Biochemist: The target is a tetratricopeptide repeat protein from Flavobacterium: MRTKYFLTVCFSLLMMSSWCQSTKVDSLISVLERTKNDIDKAKLLNTIADTYKSSNPKLMLQYANEALTLSKKINFTTAEGNALLNLGNVNIISGDYAKALNFFAEAQHLFETISEREKLENKQGLAKALGSIGIVFSEQSNYGKALQYYLKSVKIYEEIKDEEKCAKLYNNIGVVYQLDILI

The starting minibinder is: SVDPYKAAERFYNILLYMQREAGPENLEALRRDPAYKTALKGFRFFVRMALRNGDDVSEFGPL

A model of the two together, with the target as the first chain:
Amino acid sequence: MRTKYFLTVCFSLLMMSSWCQSTKVDSLISVLERTKNDIDKAKLLNTIADTYKSSNPKLMLQYANEALTLSKKINFTTAEGNALLNLGNVNIISGDYAKALNFFAEAQHLFETISEREKLENKQGLAKALGSIGIVFSEQSNYGKALQYYLKSVKIYEEIKDEEKCAKLYNNIGVVYQLDILI
Amino acid sequence: SVDPYKAAERFYNILLYMQREAGPENLEALRRDPAYKTALKGFRFFVRMALRNGDDVSEFGPL
Repeated sequence: MRTKYFLTVCFSLLMMSSWCQSTKVDSLISVLERTKNDIDKAKLLNTIADTYKSSNPKLMLQYANEALTLSKKINFTTAEGNALLNLGNVNIISGDYAKALNFFAEAQHLFETISEREKLENKQGLAKALGSIGIVFSEQSNYGKALQYYLKSVKIYEEIKDEEKCAKLYNNIGVVYQLDILI
Repeated sequence: SVDPYKAAERFYNILLYMQREAGPENLEALRRDPAYKTALKGFRFFVRMALRNGDDVSEFGPL
């Protein structure tokens, strides 16, 4: 009888977690369908693409391409950069590191040259591009370059006081040091 | 999610390894090395987070 209740609670918790993920992306798509402003639409397309990262790379690719096309049409550089970051992540998932690196490098260039580059969202975009380039080099066992890009990224996250991202970057740095020692 | 105590422990072991490889006569030069300074920043970052979580960090010796 206690085993029955334990399995029922575990199953209910698993179903609740799946329901929350489904309702999040369905809610975002519903908002997209009601959105008329192209600036808001481009932001939303990027958010939907990122939400599919763990569950549906095909839809991630679709929404990231839509965000890229729209962002270019309306000259929305921040959203264009974020779309390139999503496209880079799609290519990491598919194992095409050369393509991923090209997308992240293009995003880095946009965020470095944008006139509002000191704005928080553009600093976050640049830091994400640099950190993602570091990940690609780490996946290729190029630990020297991985560290260089991780350090550039964590410096920006320290400047904007994003402690969660700093923790992620320092953890990646520690992992690279540990791997380099073993090799 | 990153475990701050385990991340601090990783950096501590890396720093101890670097000290062992440098040897006692080279520790002052090692402490000026950018790679050592970076690892030390990572260690201190996670020790601070571990302390906020209520972790006991007293087993980490001097560096």

How does it sit?

Structural biologist: Its first and third helices lie against a helical patch of the target, whose residues here are all numbered above 150. On helix 1, R10 hydrogen-bonds to target N171 and Q178, while F11, I14 and Y17 cover a stretch from Y170 to I181. On helix 3, A35, T38 and A39 meet target Y177, F45 and F46 lie against A167 and Y170, and K41 and R52 form salt bridges with E158 and E163. These structures and all the binding changes are computed, not measured. Each candidate is compared with the reference, the best design so far.

Biochemist: Say we engineer Y17K+R32K into the binder. Gain, loss, or no real change?

Structural biologist: A predicted loss. K17 still touches target I181, and position 32 has no steady contact either way. Lysine may cover that hydrophobic side chain less well than a ring does, but this pair can't separate the causes.

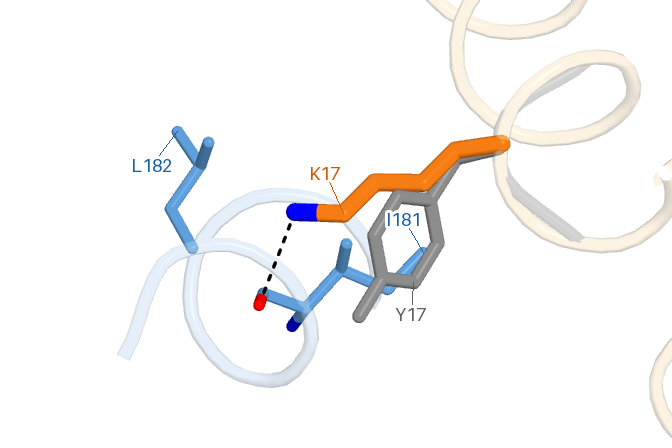
Y17K near target I181 and L182, with the old side chain gray, the new one orange and target residues blue. Each close-up shows one of several predicted models, with close polar atoms joined by dashes; the text counts only contacts that most of the models share.

Biochemist: Does I14D+G42F push affinity up or down?

Structural biologist: Far down, in the prediction, with no reliable placement for the binder. I14 lies against target G174, Y177 and I181, where a charge would be costly to bury. Phenylalanine might also crowd target Y170, which G42 only grazes.

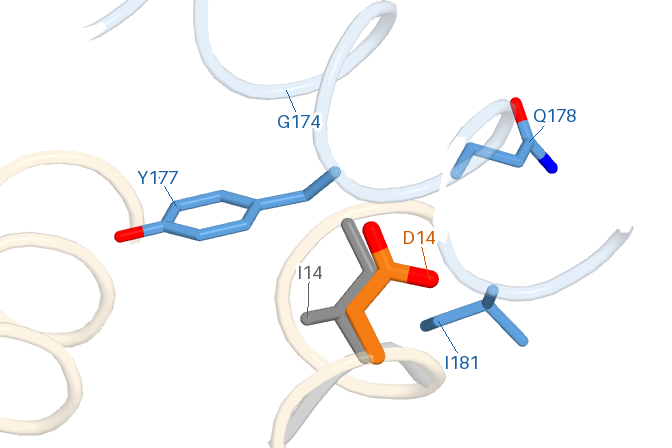
I14D laid onto the earlier design's pose, with target G174, Y177, Q178 and I181.

Biochemist: Is T38I+A39V a stronger binder than the reference, or a weaker one?

Structural biologist: Weaker, as modelled. Position 38 trades target Y177 for L151, while V39 stays on Y177. The A35 backbone loses its hydrogen bond to Y177, and R10 and F11 lose touch with V175 and I173, suggesting a shifted fit.

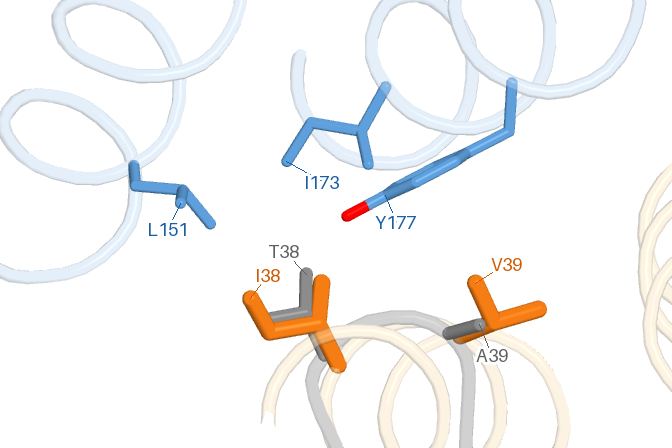
T38I+A39V beside target L151, I173 and Y177.

Biochemist: And T38I alone: gain or loss?

Structural biologist: A computed gain, making it the new reference. Isoleucine reaches target L151 while keeping Y177, apparently suiting those two hydrophobic surfaces better than polar threonine does. That points to A39V as the liability in the previous pair.

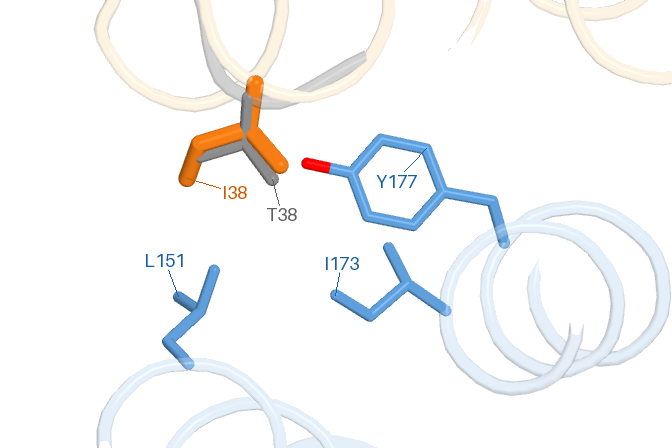
T38I beside target L151, I173 and Y177.

Biochemist: Which way does E9R+F11N move affinity?

Structural biologist: Down, by prediction. The F11 ring covers target Y170, I173 and G174, whereas asparagine just brushes G174. R10 also loses its hydrogen bond to Q178. Position 9 makes no lasting contact with either side chain, so the missing ring is the likelier cause.

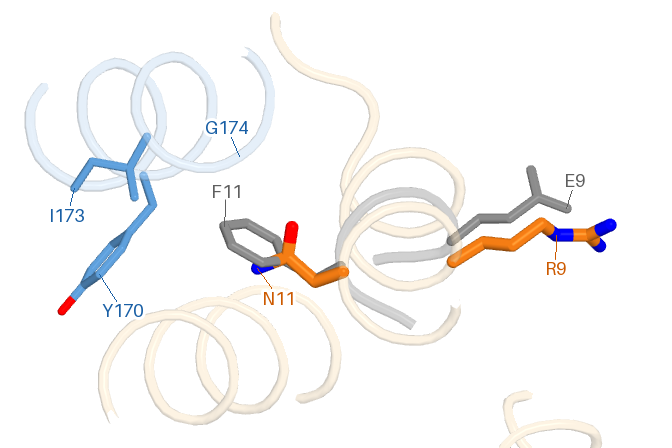
E9R+F11N, with target Y170, I173 and G174.

Biochemist: Which better describes I14E+Y17M, stronger or weaker?

Structural biologist: Much weaker in the model, which cannot settle on a bound arrangement. Both original residues touch target I181, so either replacement could contribute. Still, this is another acid at position 14, facing a largely nonpolar surface.

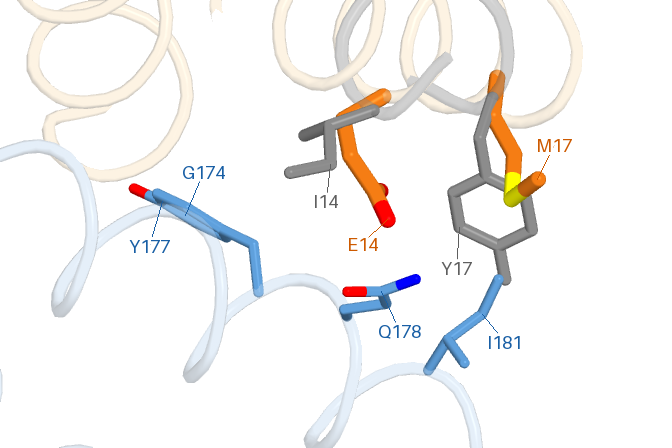
I14E+Y17M, with target G174, Y177, Q178 and I181.

Biochemist: Say we introduce R10M+I38V. What happens to binding?

Structural biologist: A predicted gain, and both carry forward into the reference. Methionine gives up arginine's hydrogen bonds but lies along target N171, G174, V175 and Q178. Valine keeps L151 and Y177. Binder V2 also picks up K168, and I14 picks up Q178. The fit may be snugger, though neither replacement can take sole credit.

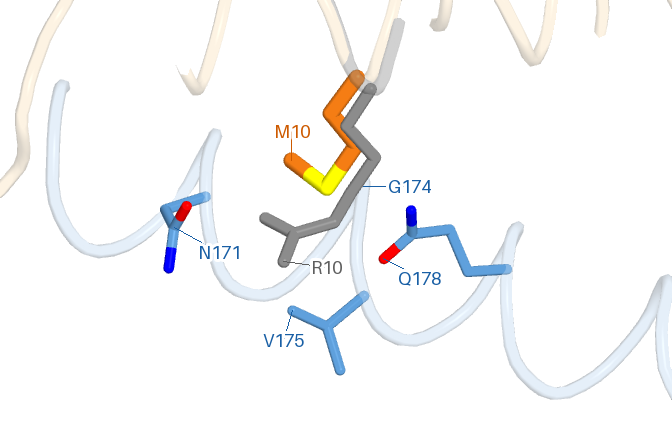
R10M among target N171, G174, V175 and Q178.

Biochemist: Does A39L+F45L take affinity up or down?

Structural biologist: Neither direction, the model suggests, so the reference stays. L39 still meets target Y177, and L45 keeps E163, C166, A167 and Y170. A35 and V38 lose their hold on Y177, and F11 on I173; the contacts don't explain why that is tolerated.

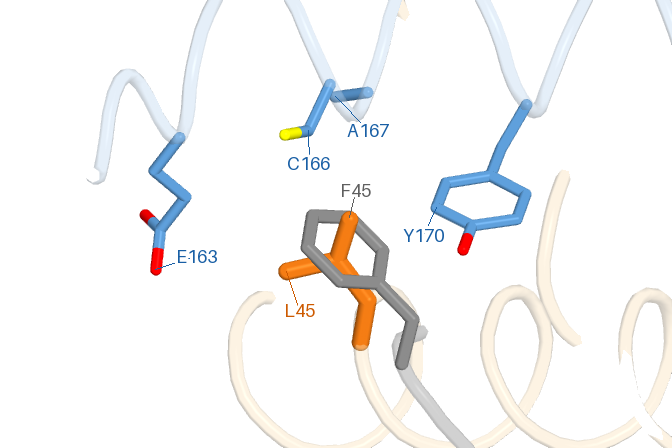
F45L beside target E163, C166, A167 and Y170.

Biochemist: Would I14L+F45L be stronger or weaker?

Structural biologist: Far weaker, as computed. L45 retains its partners, but L14 loses target I181. The A35 hydrogen bond and the V2–K168 and F11–I173 contacts also go, despite a new salt bridge from binder R48 to E163. Since F45L was tolerated in another pairing, I suspect position 14 or the combination.

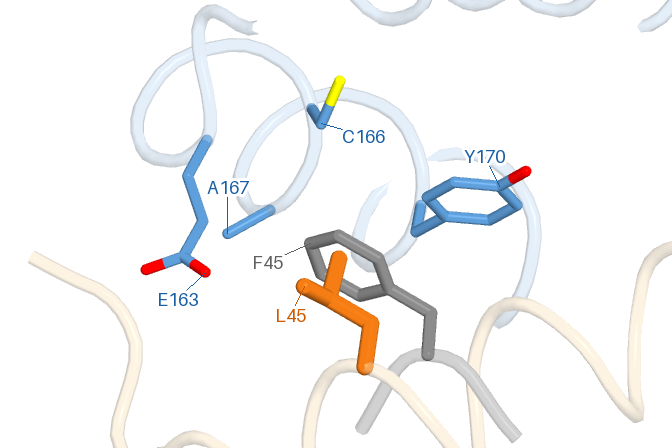
F45L with target E163, C166, A167 and Y170.

Biochemist: Suppose we make I14A. Gain, loss, or no real change?

Structural biologist: A modelled loss. Alanine keeps only target Y177, giving up G174, Q178 and I181. Binder M18 gains contact with Y177, but that seemingly cannot make up for the space a lone methyl leaves unfilled.

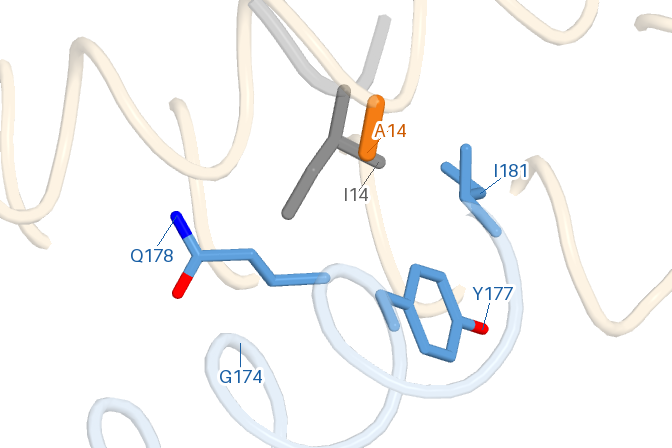
I14A facing target G174, Y177, Q178 and I181.

Biochemist: What is your view of M10R+A39L, up or down?

Structural biologist: Sharply down, in the prediction. Arginine touches target G174 and hydrogen-bonds to Q178 but misses N171 and V175. L39 stays on Y177, while I14 loses that ring and A35 trades its hydrogen bond for simple contact. The pair may unsettle both helices around Y177.

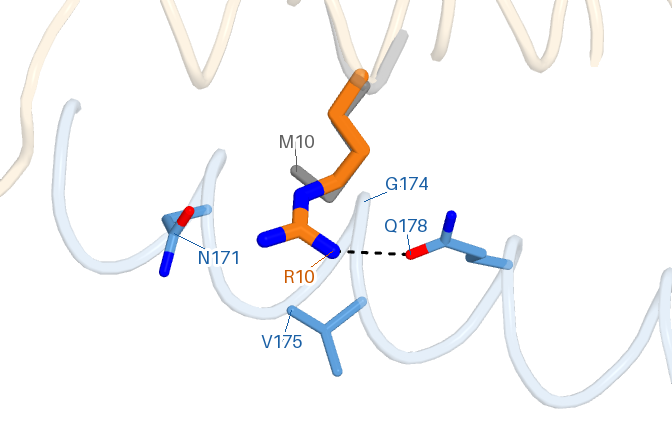
M10R beside target N171, G174, V175 and Q178.

Biochemist: Is M10R+R44E stronger or weaker than the reference?

Structural biologist: Neither; it is predicted to bind about equally, and the reference stands. Here arginine hydrogen-bonds to both target N171 and Q178 and touches G174 and V175. Position 44 has no regular partner before or after. So arginine can apparently serve at 10, which casts suspicion on A39L in the previous combination.

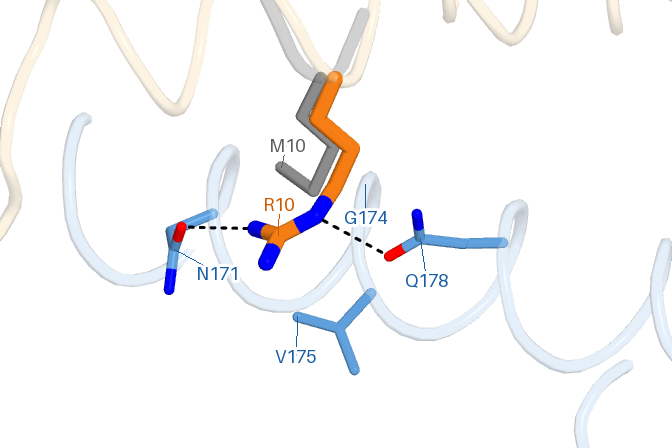
M10R with target N171, G174, V175 and Q178.

Biochemist: Say we build in M10F+A35D. Gain or loss?

Structural biologist: A large predicted loss. Phenylalanine misses target N171, V2 lets go of K168 and N171, and F11 loses I173. D35 still hydrogen-bonds to Y177. A rigid ring may fit worse at 10 than a flexible chain, though the added charge could also be responsible.

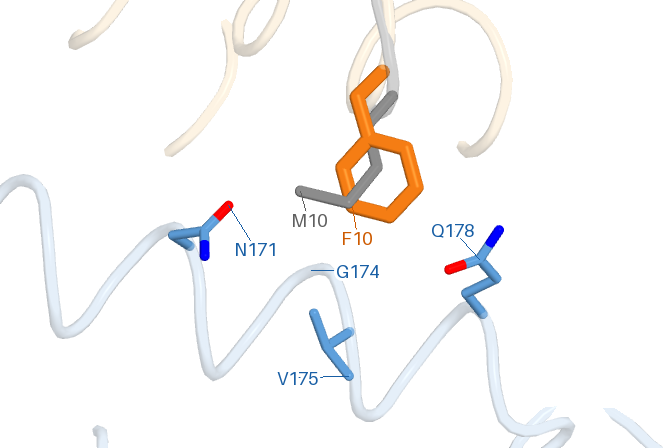
M10F beside target N171, G174, V175 and Q178.

Biochemist: Does V38T raise affinity or lower it?

Structural biologist: It lowers the computed affinity. Threonine keeps target Y177 but loses L151, and V2 loses K168. Valine and threonine are nearly the same shape, so exchanging a methyl for a hydroxyl suggests that this spot rewards nonpolar character.

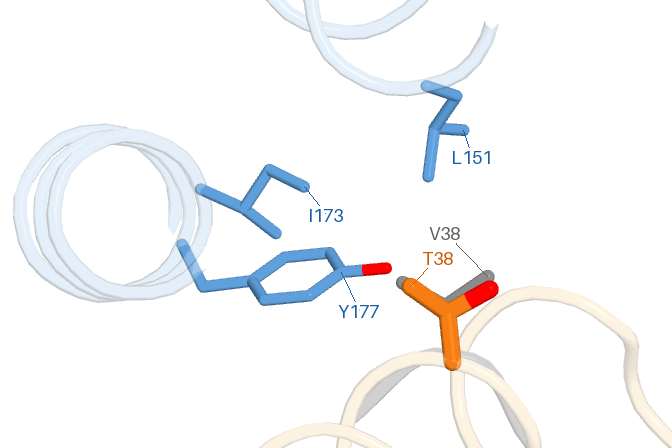
V38T beside target L151, I173 and Y177.

Biochemist: How about I14V+Y17E, stronger or weaker?

Structural biologist: Much weaker, by prediction. The shorter valine keeps target Y177 and I181 but loses G174 and Q178. Glutamate still touches I181, putting a charge against a hydrocarbon side chain. Both changes plausibly contribute.

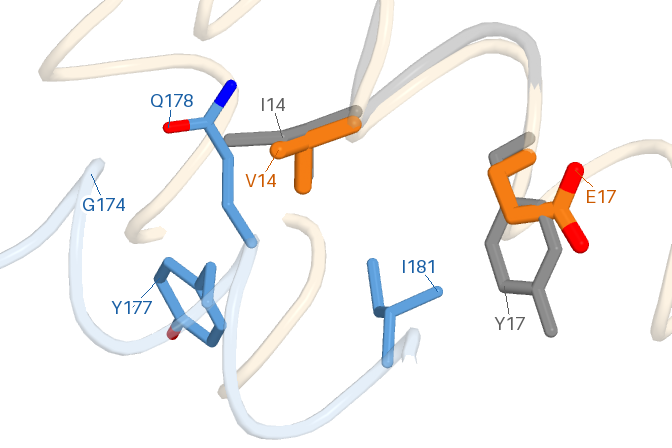
I14V+Y17E, with target G174, Y177, Q178 and I181.

Biochemist: Say we make Y17K by itself. Gain, loss, or neither?

Structural biologist: A loss in the model. Lysine still reaches target I181, but I14 no longer does, and F11 loses I173. The tyrosine may both cover I181 and help seat the rest of helix 1.

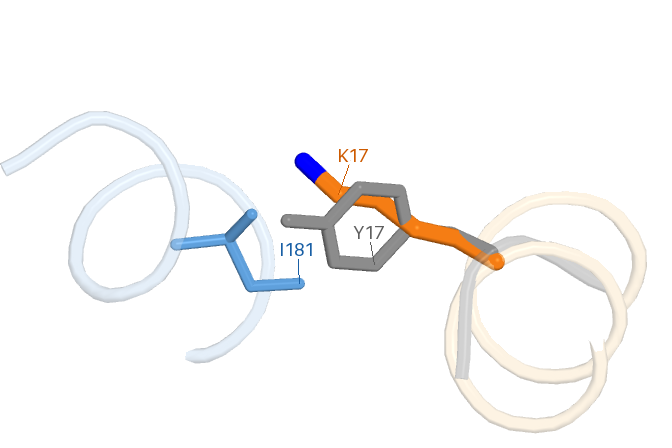
Y17K beside target I181.

Biochemist: Does V38P+K41L send affinity up or down?

Structural biologist: Steeply down, as predicted. Proline keeps target L151 and Y177, but lacks a backbone NH and may distort helix 3. Leucine keeps Y170 but forfeits the salt bridge to E158. M10 and F45 also lose V175 and E163. I can't apportion the blame.

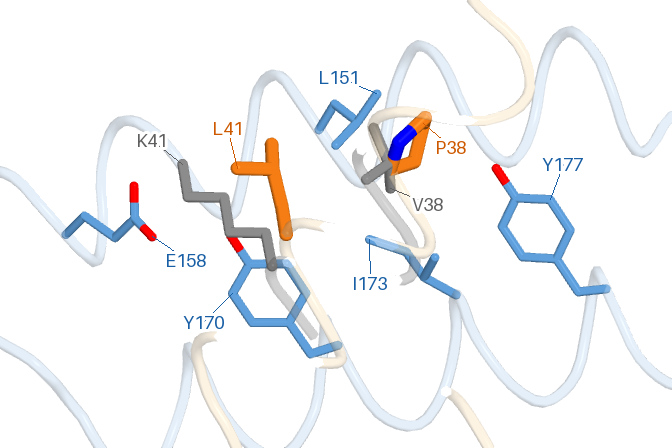
V38P+K41L, with target L151, E158, Y170, I173 and Y177.

Biochemist: Is I14L alone a stronger binder or a weaker one?

Structural biologist: Weaker, as modelled. Leucine keeps target G174, Y177 and Q178 but misses I181, and F11 loses I173. Its size matches isoleucine's, so the branching probably matters. The drop is smaller than with I14L+F45L, suggesting F45L carries a cost in that setting.

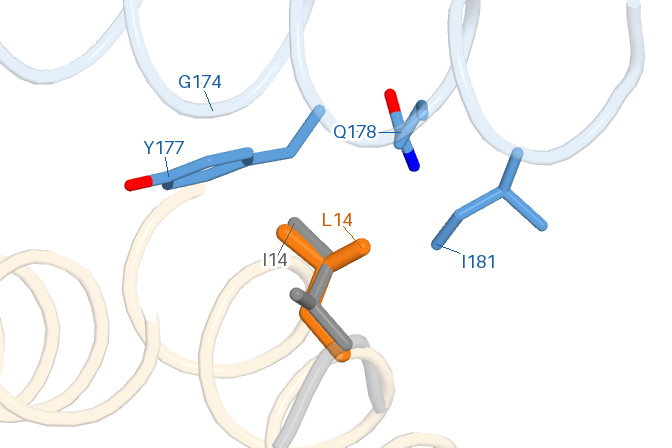
I14L facing target G174, Y177, Q178 and I181.

Biochemist: Which design comes out best overall?

Structural biologist: The one carrying R10M+T38V relative to the start. It is predicted to bind far better than the starting design, with a confidently modelled interface.

Its sequence is: SVDPYKAAEMFYNILLYMQREAGPENLEALRRDPAYKVALKGFRFFVRMALRNGDDVSEFGPL

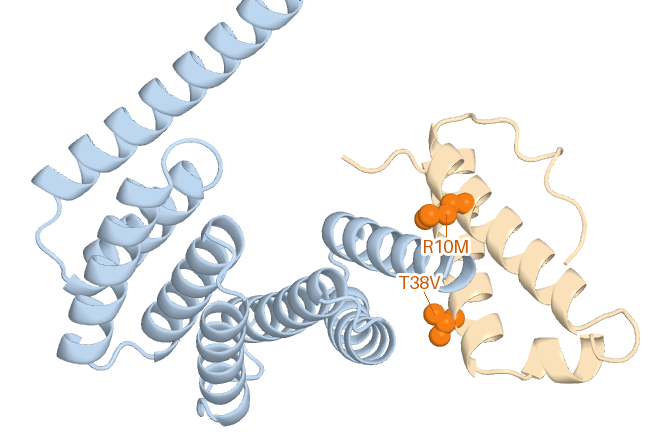
The final complex, with the target pale blue, the binder pale orange and the side chains that differ from the start as orange spheres.

Biochemist: So what does this target want from a binder?

Structural biologist: The predictions favor well-fitted hydrophobic side chains along both helices. Binder position 38 wants valine or isoleucine, spanning target L151 and Y177. Position 14 wants isoleucine, reaching from target G174 to I181, flanked by the aromatic F11 and Y17. Position 10 suits a long, flexible chain: methionine, or arginine when it reaches both target N171 and Q178.

The best design also keeps small alanines at 35 and 39 beside target Y177, F45 and F46 against A167 and Y170, and the salt bridges from K41 and R52 to E158 and E163, though none of these is tested alone.

The predictions argue against shortening or rebranching I14, lysine at 17 and threonine at 38. On the evidence of paired replacements only, they also discourage acids at 14, 17 or 35, asparagine at 11, phenylalanine at 10 or 42, proline at 38, leucine at 41 and, less consistently, extra bulk at 39.